# Mutations in a minibinder against a Pseudoalteromonas diguanylate cyclase

Target, diguanylate cyclase from Pseudoalteromonas: MHGSSRDKDKRQQKQASTSWLAILDIEHFKNINDQYGHICGDGVLLVLAQKMRHFFRSTDLIFRFGGEEFMIVFEPTDADSISNKMAEFIQLIRDTSFPFVENMTISAGLARISPYDFQIAVLESALLCKK

Starting binder: MSRNMRRLKRIASKVFMNPNLTYREGARYHDQAADVIGLLEDEGVTDEEIRALFAETRAEANAELARREAQQ

Predicted complex (target, then binder):
């Protein structure tokens, strides 16, 4: 749990303004709710959250924002590594068989994290991570 | 408000009152909040109640920070 204090301090200072946020959106989620009902949509969200917890690191902060958006704040690293990991996850979801839903897909975008987005990520990730 | 709800509110307040929250501090508060949320869910507190607590606490923190900036 404890890394080198000196290394973590340097990385945090260097990466604070360059930390990355991935924003994930479930394509056509409104149609899933409209066609299969709210309970089915909730099931899709639960399975997606479970897949995210298994795929991403325990140090990555994962949270839900709004009804169908998920966000990931990555431990500071380079943008190419993040892009590659997101592409791998998008493919994993395409290959995943979701209950009741055919060919579920997600889209993702990358952005720099704002201080307010990080504050929300800390608390919302704790809520999501518990379940 | 229960003891564990007060604990969660205190953690959330520390987060929202810190506009310069570092990643290490955030990870620590995340872990602390997750522990307390587990206890709250065992007590029957819903996600909606917890999100309401976060929203209330965020509004209080924003008001206090604005008050401090006005007083410089």
């Amino acid at each position: 749990m404890h890394g080198s204090s000196r290394d973590k301090d340097k990385r945090q200072q260097k990466q604070a303004s360059t930390s990355w946020l991935a924003i994930l959106d479930i394509e056509h989620f409104k149609n899933i709710n409209d066609q299969y009902g709210h309970i089915c949509g909730d099931g899709v969200l639960l399975v997606l959250a479970q897949k995210m917890r298994h795929f991403f690191r325990s140090t990555d902060l994962i949270f839900r924002f709004g009804g169908e958006e998920f966000m990931i704040v990555f431990e500071p690293t380079d943008a190419d590594s993040i892009s590659n990991k997101m592409a791998e996850f998008i493919q994993l979801i395409r290959d995943t068989s979701f209950p009741f839903v055919e060919n579920m897909t997600i889209s993702a975008g990358l952005a720099r994290i704002s201080p307010y987005d990080f504050q929300i990520a800390v608390l919302e990730s704790a809520l999501l991570c518990k379940k | 408000m229960s003891r564990n709800m007060r604990r969660l509110k205190r953690i959330a307040s520390k987060v929202f009152m810190n506009p310069n929250l570092t990643y290490r501090e955030g990870a620590r508060y995340h872990d602390q909040a997750a522990d307390v949320i587990g206890l709250l869910e065992d007590e029957g507190v819903t996600d909606e109640e917890i999100r309401a607590l976060f929203a209330e606490t965020r509004a209080e923190a924003n008001a206090e920070l604005a008050r401090r900036e006005a007083q410089q």

All structures and effects on binding described here are computed predictions, not measurements.

## The first loop and the second helix

The first mutant changes L to V at position 21 and R to F at position 24, and its predicted affinity is lower than that of the starting binder. Binder L21, in the loop after the first helix, originally rests against target F118, while R24, in the second helix, has no steady contact. The mutant yields no reliable pose, so its contacts cannot explain the loss, and both mutations are dropped.

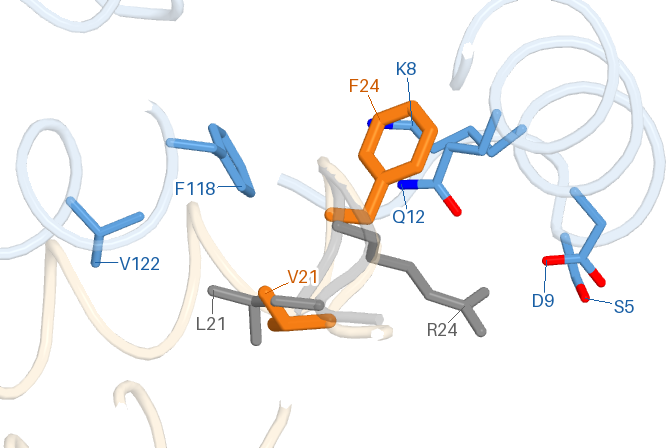
L to V at position 21 and R to F at position 24 are overlaid on the earlier pose near target F118 and V122, with old side chains gray, new ones orange and target residues blue. The close-ups each come from a single predicted structure, whose polar contacts are dashed; the text goes by what most predictions agree on, which may be fewer bonds.

In terms of predicted binding, A to S at position 34 is neither a gain nor a loss. Like the alanine, this second-helix serine touches target A126, and it adds hydrogen bonds to the backbone of target C129 and K131. Bonds near the end of the target chain may merely replace bonds to water. The alanine stays.

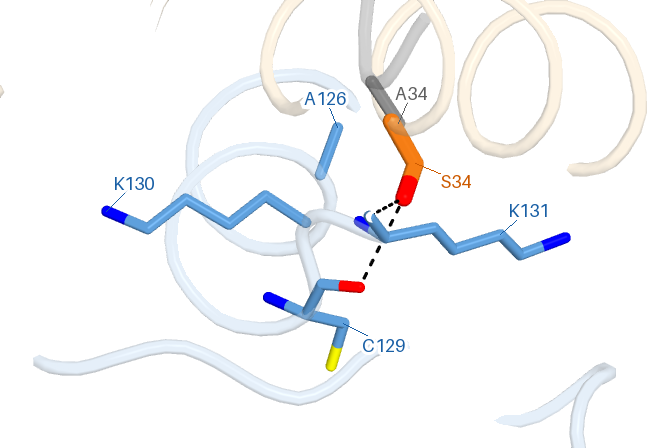
A to S at position 34 is shown with target A126, C129 and K131.

With H to F at position 30 and E to D at position 41, modelled binding is weaker. In the starting binder, H30 lies against target L61, S125 and A126 and hydrogen-bonds to the A126 backbone, while E41, further along the second helix, touches target K130. Phenylalanine cannot make that hydrogen bond and aspartate has less reach, but without a dependable pose neither can be singled out. Neither is kept.

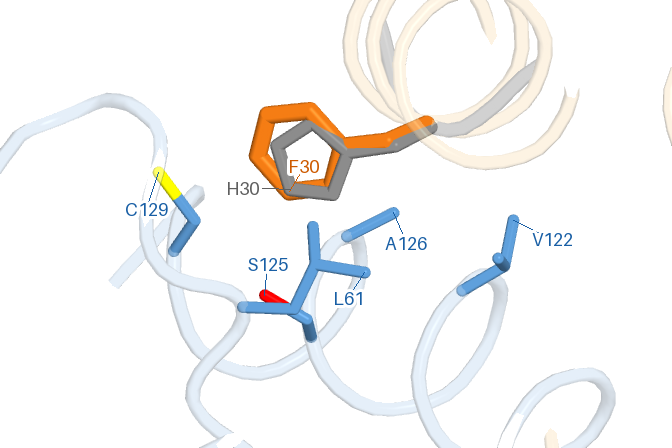
H to F at position 30 is overlaid on the earlier pose beside target L61, S125 and A126.

For Y to R at position 23 together with H to I at position 30, the prediction is weakened binding. Binder Y23, early in the second helix, contacts target F74, E75, P76 and F118 and hydrogen-bonds to the backbone of T59 and E75. The pair removes an aromatic ring there and a polar side chain at position 30. Either could matter, as no convincing complex emerges, and both are discarded.

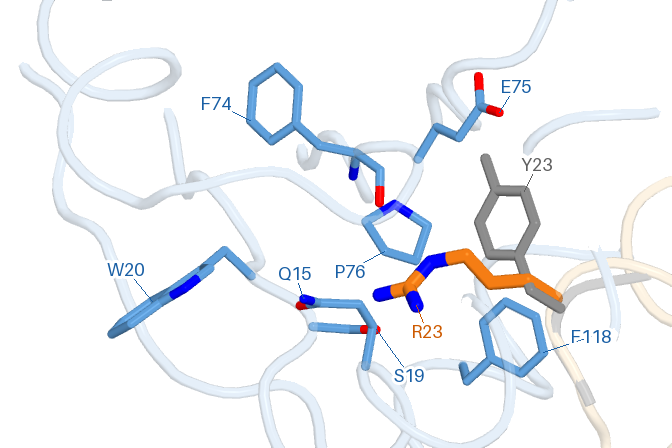
Y to R at position 23 is overlaid on the earlier pose among target F74, E75, P76 and F118.

Next to the starting binder, the mutant with H to N at position 30 and A to L at position 33 is predicted to bind better. Binder N30 keeps the contact with target L61, and its hydrogen bond goes to the backbone of V122 instead of A126. One turn along, L33 packs against target L123, which the alanine only grazed. Binder F54 also gains target L127, while binder A12 loses L123. Either the relocated bond or the added hydrophobic contact could be responsible. This mutant becomes the working design.

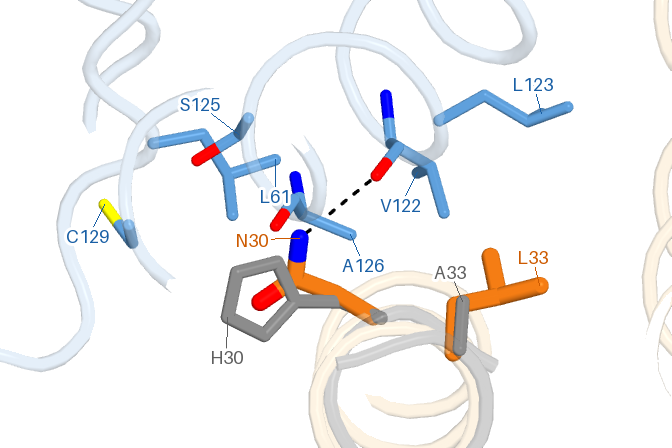
H to N at position 30 and A to L at position 33 are shown with target L61, V122, L123 and A126.

Once A to L at position 27 is in the sequence, affinity is expected to be higher. The alanine, in the second helix, has no consistent partner, whereas leucine reaches target T59 and L61. Binder L33 also picks up target V122. The longer nonpolar side chain probably covers hydrophobic surface that a methyl group leaves exposed, and it joins the working design.

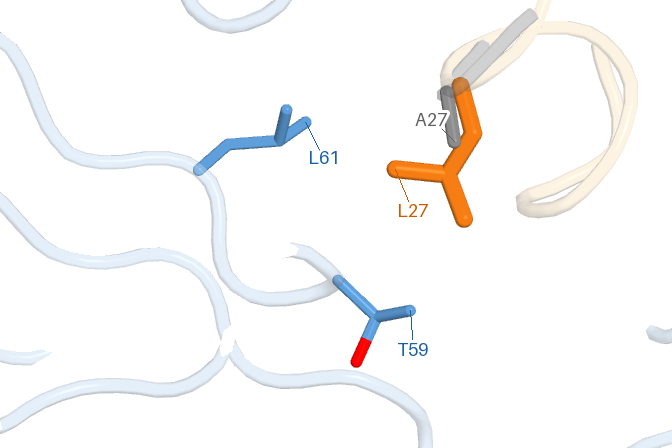
A to L at position 27 is shown with target T59 and L61.

## The flanking helices and the central face

For predicted binding, V to I at position 15 is neither a step forward nor a step back. Both side chains, at the end of the first helix, touch target Q119 and L123, and the backbone hydrogen bond to Q119 persists. The extra carbon finds no new partner. Salt bridges from binder D31 and D35 to target K131, and from binder E41 to K130, disappear without evident cost. The valine stays.

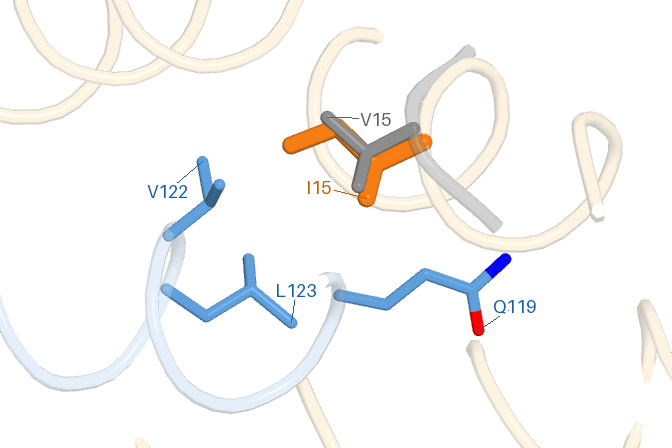
V to I at position 15 is shown with target Q119 and L123.

The mutant with L to N at position 27 and I to M at position 50 is computed to be a weaker binder than the working design. Binder N27 hydrogen-bonds to the backbone of target T59 but gives up L61. In the third helix, M50 touches target L127 just as isoleucine does. Lost nonpolar packing at position 27 is a plausible cause, although the methionine may contribute. Neither mutation is retained.

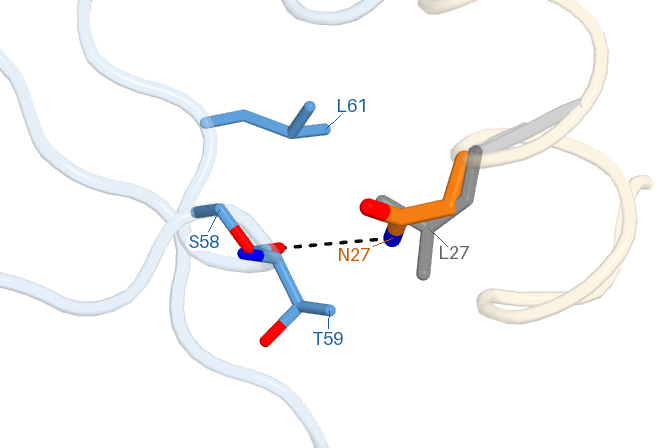
L to N at position 27 is shown with target T59 and L61.

For G to A at position 26, the prediction is essentially unchanged binding. The second-helix glycine only brushes target F118 and V122, and the added methyl group settles against F118. Alanine generally suits a helix better, but this small addition brings no clear benefit and is not carried forward.

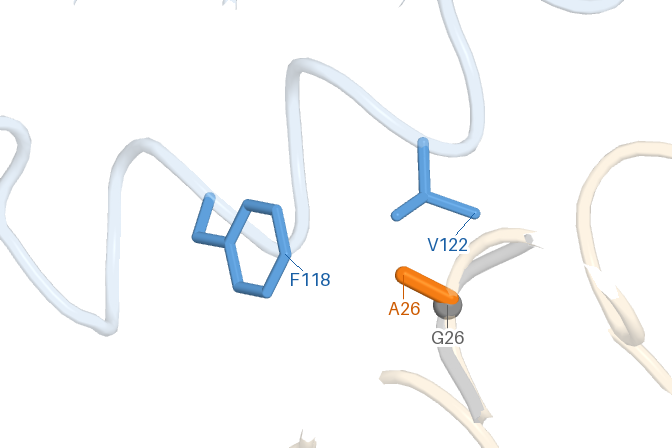
G to A at position 26 is shown with target F118 and V122.

Compared with the working design, the mutant with F to S at position 16 and N to L at position 30 binds worse in the model. Binder F16, in the first helix, covers target Q119 and L123, which serine scarcely reaches. Binder L30 touches target S125, losing the asparagine's contacts with L61 and A126 and its bond to the V122 backbone. Either loss could account for the result, and both mutations are dropped.

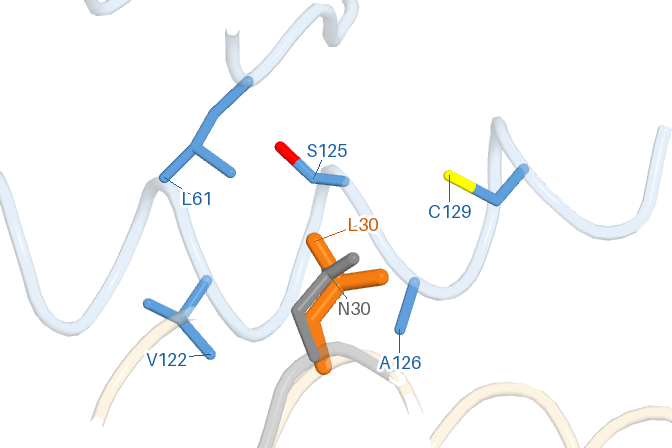
N to L at position 30 is shown with target L61, V122, S125 and A126.

Once L to N at position 27 and A to Y at position 34 are both present, predicted affinity is far lower. Binder N27 hardly meets target T59 and L61, and Y34 lies against target C129 and K130 instead of A126 and K131. Binder Y23 loses its bond to the backbone of target E75, and both salt bridges to K131 vanish. The drop exceeds that of the earlier N27 mutant, suggesting that tyrosine is too bulky for a site that accepts alanine and serine. The working design stands.

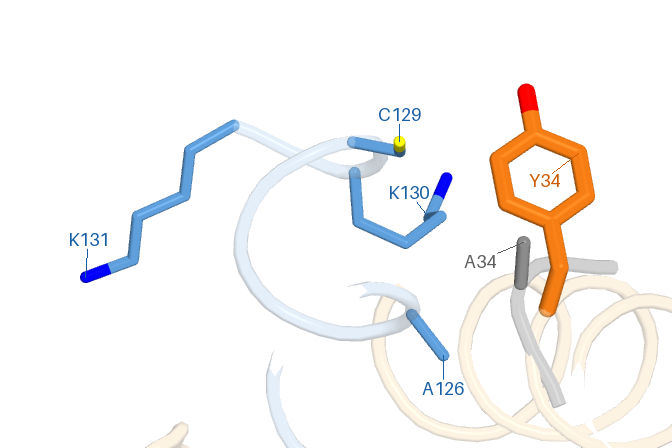
A to Y at position 34 is shown with target A126, C129, K130 and K131.

In terms of modelled binding, N to D at position 20 with N to Q at position 30 is about level with the working design. In the binder's loop, N20 only skims target Q15, and D20 has no lasting contact. Binder Q30 keeps target A126, leaves L61 and hydrogen-bonds to S125 in place of the V122 backbone. A longer amide thus appears acceptable, perhaps because it still finds a polar partner. Neither mutation is adopted.

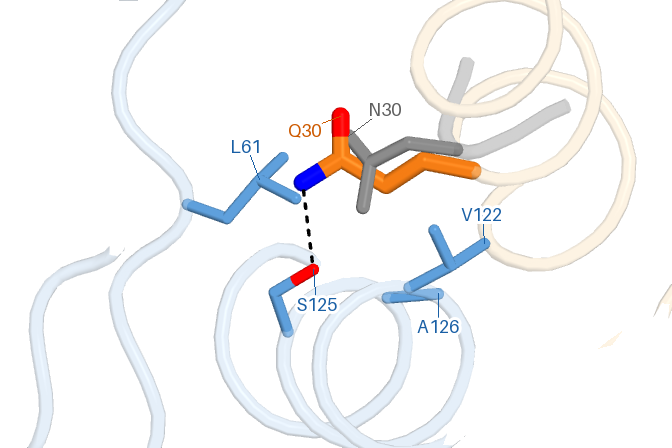
N to Q at position 30 is shown with target V122, S125 and A126.

Together, G to A at position 38 and R to K at position 58 give predicted binding equivalent to that of the working design. Binder G38, in the second helix, grazes target K131, and alanine makes no steady contact. In the third helix, R58 lightly touches target Y116 and I120, and lysine brushes only I120. These conservative mutations appear to have little to disturb, and neither is kept.

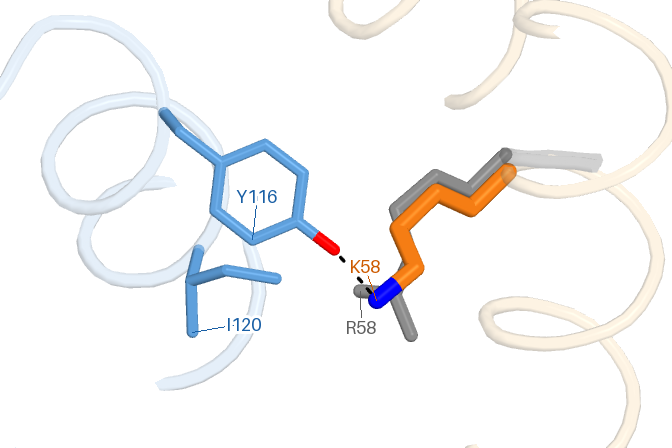
R to K at position 58 is shown with target Y116 and I120.

For N to D at position 20 combined with N to I at position 30, the model indicates weakened binding. Binder D20 again has no stable partner. Binder I30 packs against target L61, V122, S125 and A126 but makes no hydrogen bond. Since the same aspartate is tolerated alongside Q30, the isoleucine is the likely cause, and broader packing seems not to replace a polar interaction here. The pair is set aside.

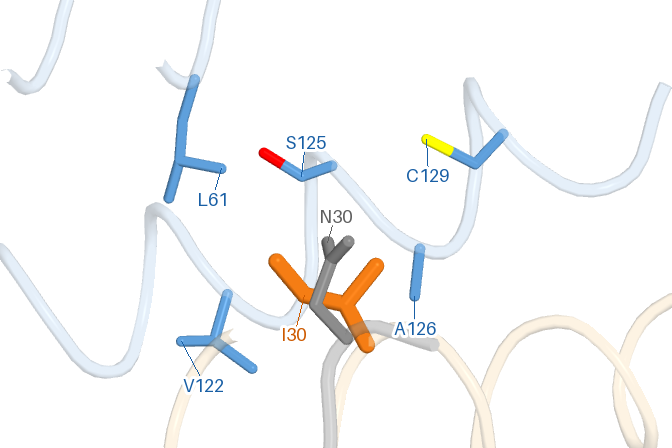
N to I at position 30 is shown with target L61, V122, S125 and A126.

## The third helix and its neighbours

Next to the working design, the mutant with I to V at position 50 and N to D at position 62 is expected to bind better. Both lie in the binder's third helix. The smaller V50 still packs against target L127, and position 62 has no steady contact before or after. Binder R58 gains a hydrogen bond to target Q119, which may reflect a small shift of the helix, but the mutated residues' own contacts do not explain the gain. Both mutations enter the working design.

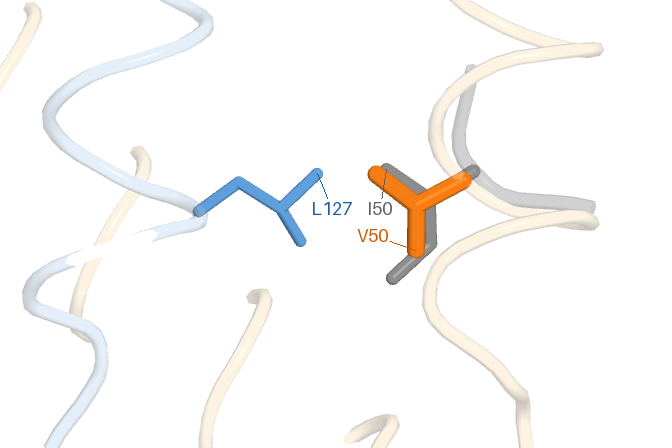
I to V at position 50 is shown with target L127.

Once V to I at position 15 and N to I at position 30 are introduced, computed affinity is lower. Binder I15 keeps target Q119 but loses L123, and I30 again trades the V122 hydrogen bond for wider packing. Binder F16 and Y23 lose hydrogen bonds to target Q119 and E75, respectively, and binder L27 leaves target L61. Because I15 alone is neutral in an earlier design, position 30 is the likelier cause. Neither is retained.

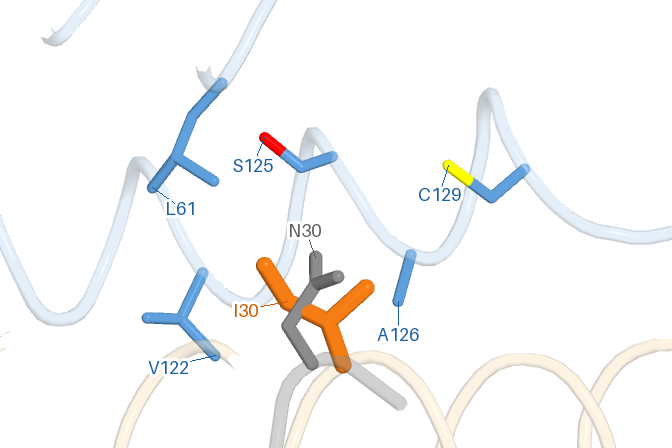
N to I at position 30 is shown with target L61, V122, S125 and A126.

For predicted binding, reverting L to A at position 33 is neither a gain nor a loss. The leucine packs against target V122 and L123, whereas alanine only skims L123 and A126. Binder A12 regains target L123, perhaps in compensation. The leucine stays, but its dispensability here suggests that N30 supplies most of the earlier joint gain.

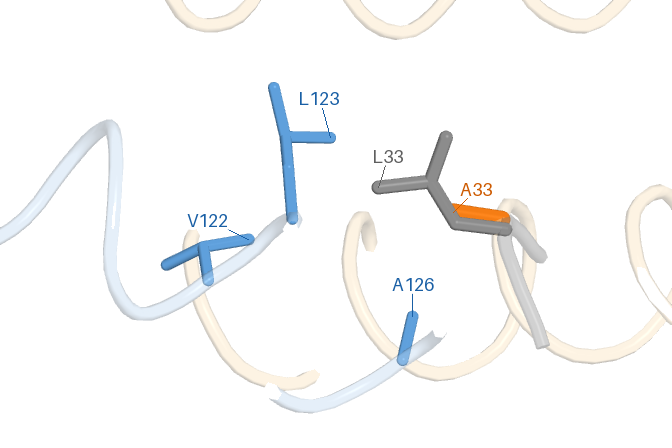
L to A at position 33 is shown with target V122, L123 and A126.

With P to E at position 19, modelled binding is about equivalent to that of the working design. Either residue in this binder loop makes only glancing contact with target P115 and Q119, which may explain the tolerance. A new hydrogen bond from binder D62 to target Y116 brings no clear advantage, and the proline stays.

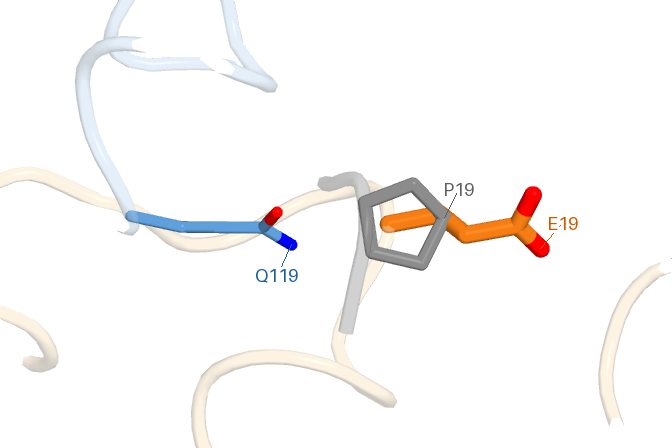
P to E at position 19 is shown with target Q119.

## The complete interface

The best design carries L27, N30, L33, V50 and D62. It has a confidently modelled interface and is predicted to bind far better than the starting binder.

Final binder: MSRNMRRLKRIASKVFMNPNLTYREGLRYNDQLADVIGLLEDEGVTDEEVRALFAETRAEADAELARREAQQ

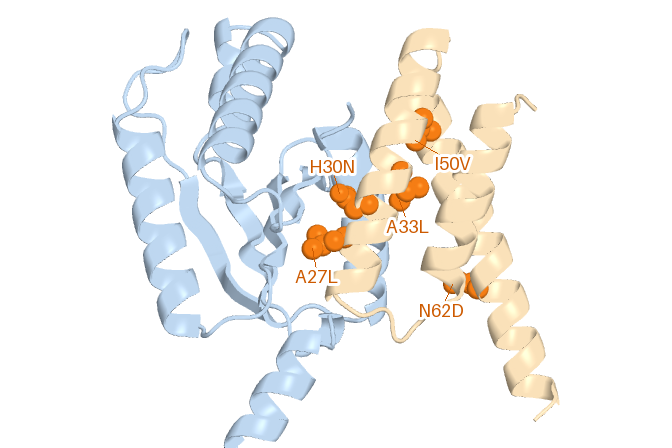
The final complex is shown with the target pale blue, the binder pale orange and side chains that differ from the start as orange spheres.

The predictions favor a binder that covers the target helix running from Y116 to L127, along with the neighbouring patch at T59 and L61. The clearest preferences are for leucine at binder position 27, against that patch, and an amide at position 30, bonded to target V122 or S125. Position 34, facing target A126, appears to need a small side chain.

The favored design also keeps binder V15, F16 and F54 against target L123, L21 against F118, and Y23 among F74, P76 and F118, with hydrogen bonds to nearby backbone. Binder I37 and V50 cover target L127, and the polar side chains of R51 and R58 meet target E124 and Q119. The individual weight of these contacts is untested, and V50 is favored only together with D62.

The predictions argue against nonpolar residues at binder position 30, asparagine at 27 and a bulky ring at 34, although each appears only in paired mutations. Extra bulk at positions 15, 26 and 33 offers little predicted benefit, as do added polar contacts with the target's terminal residues.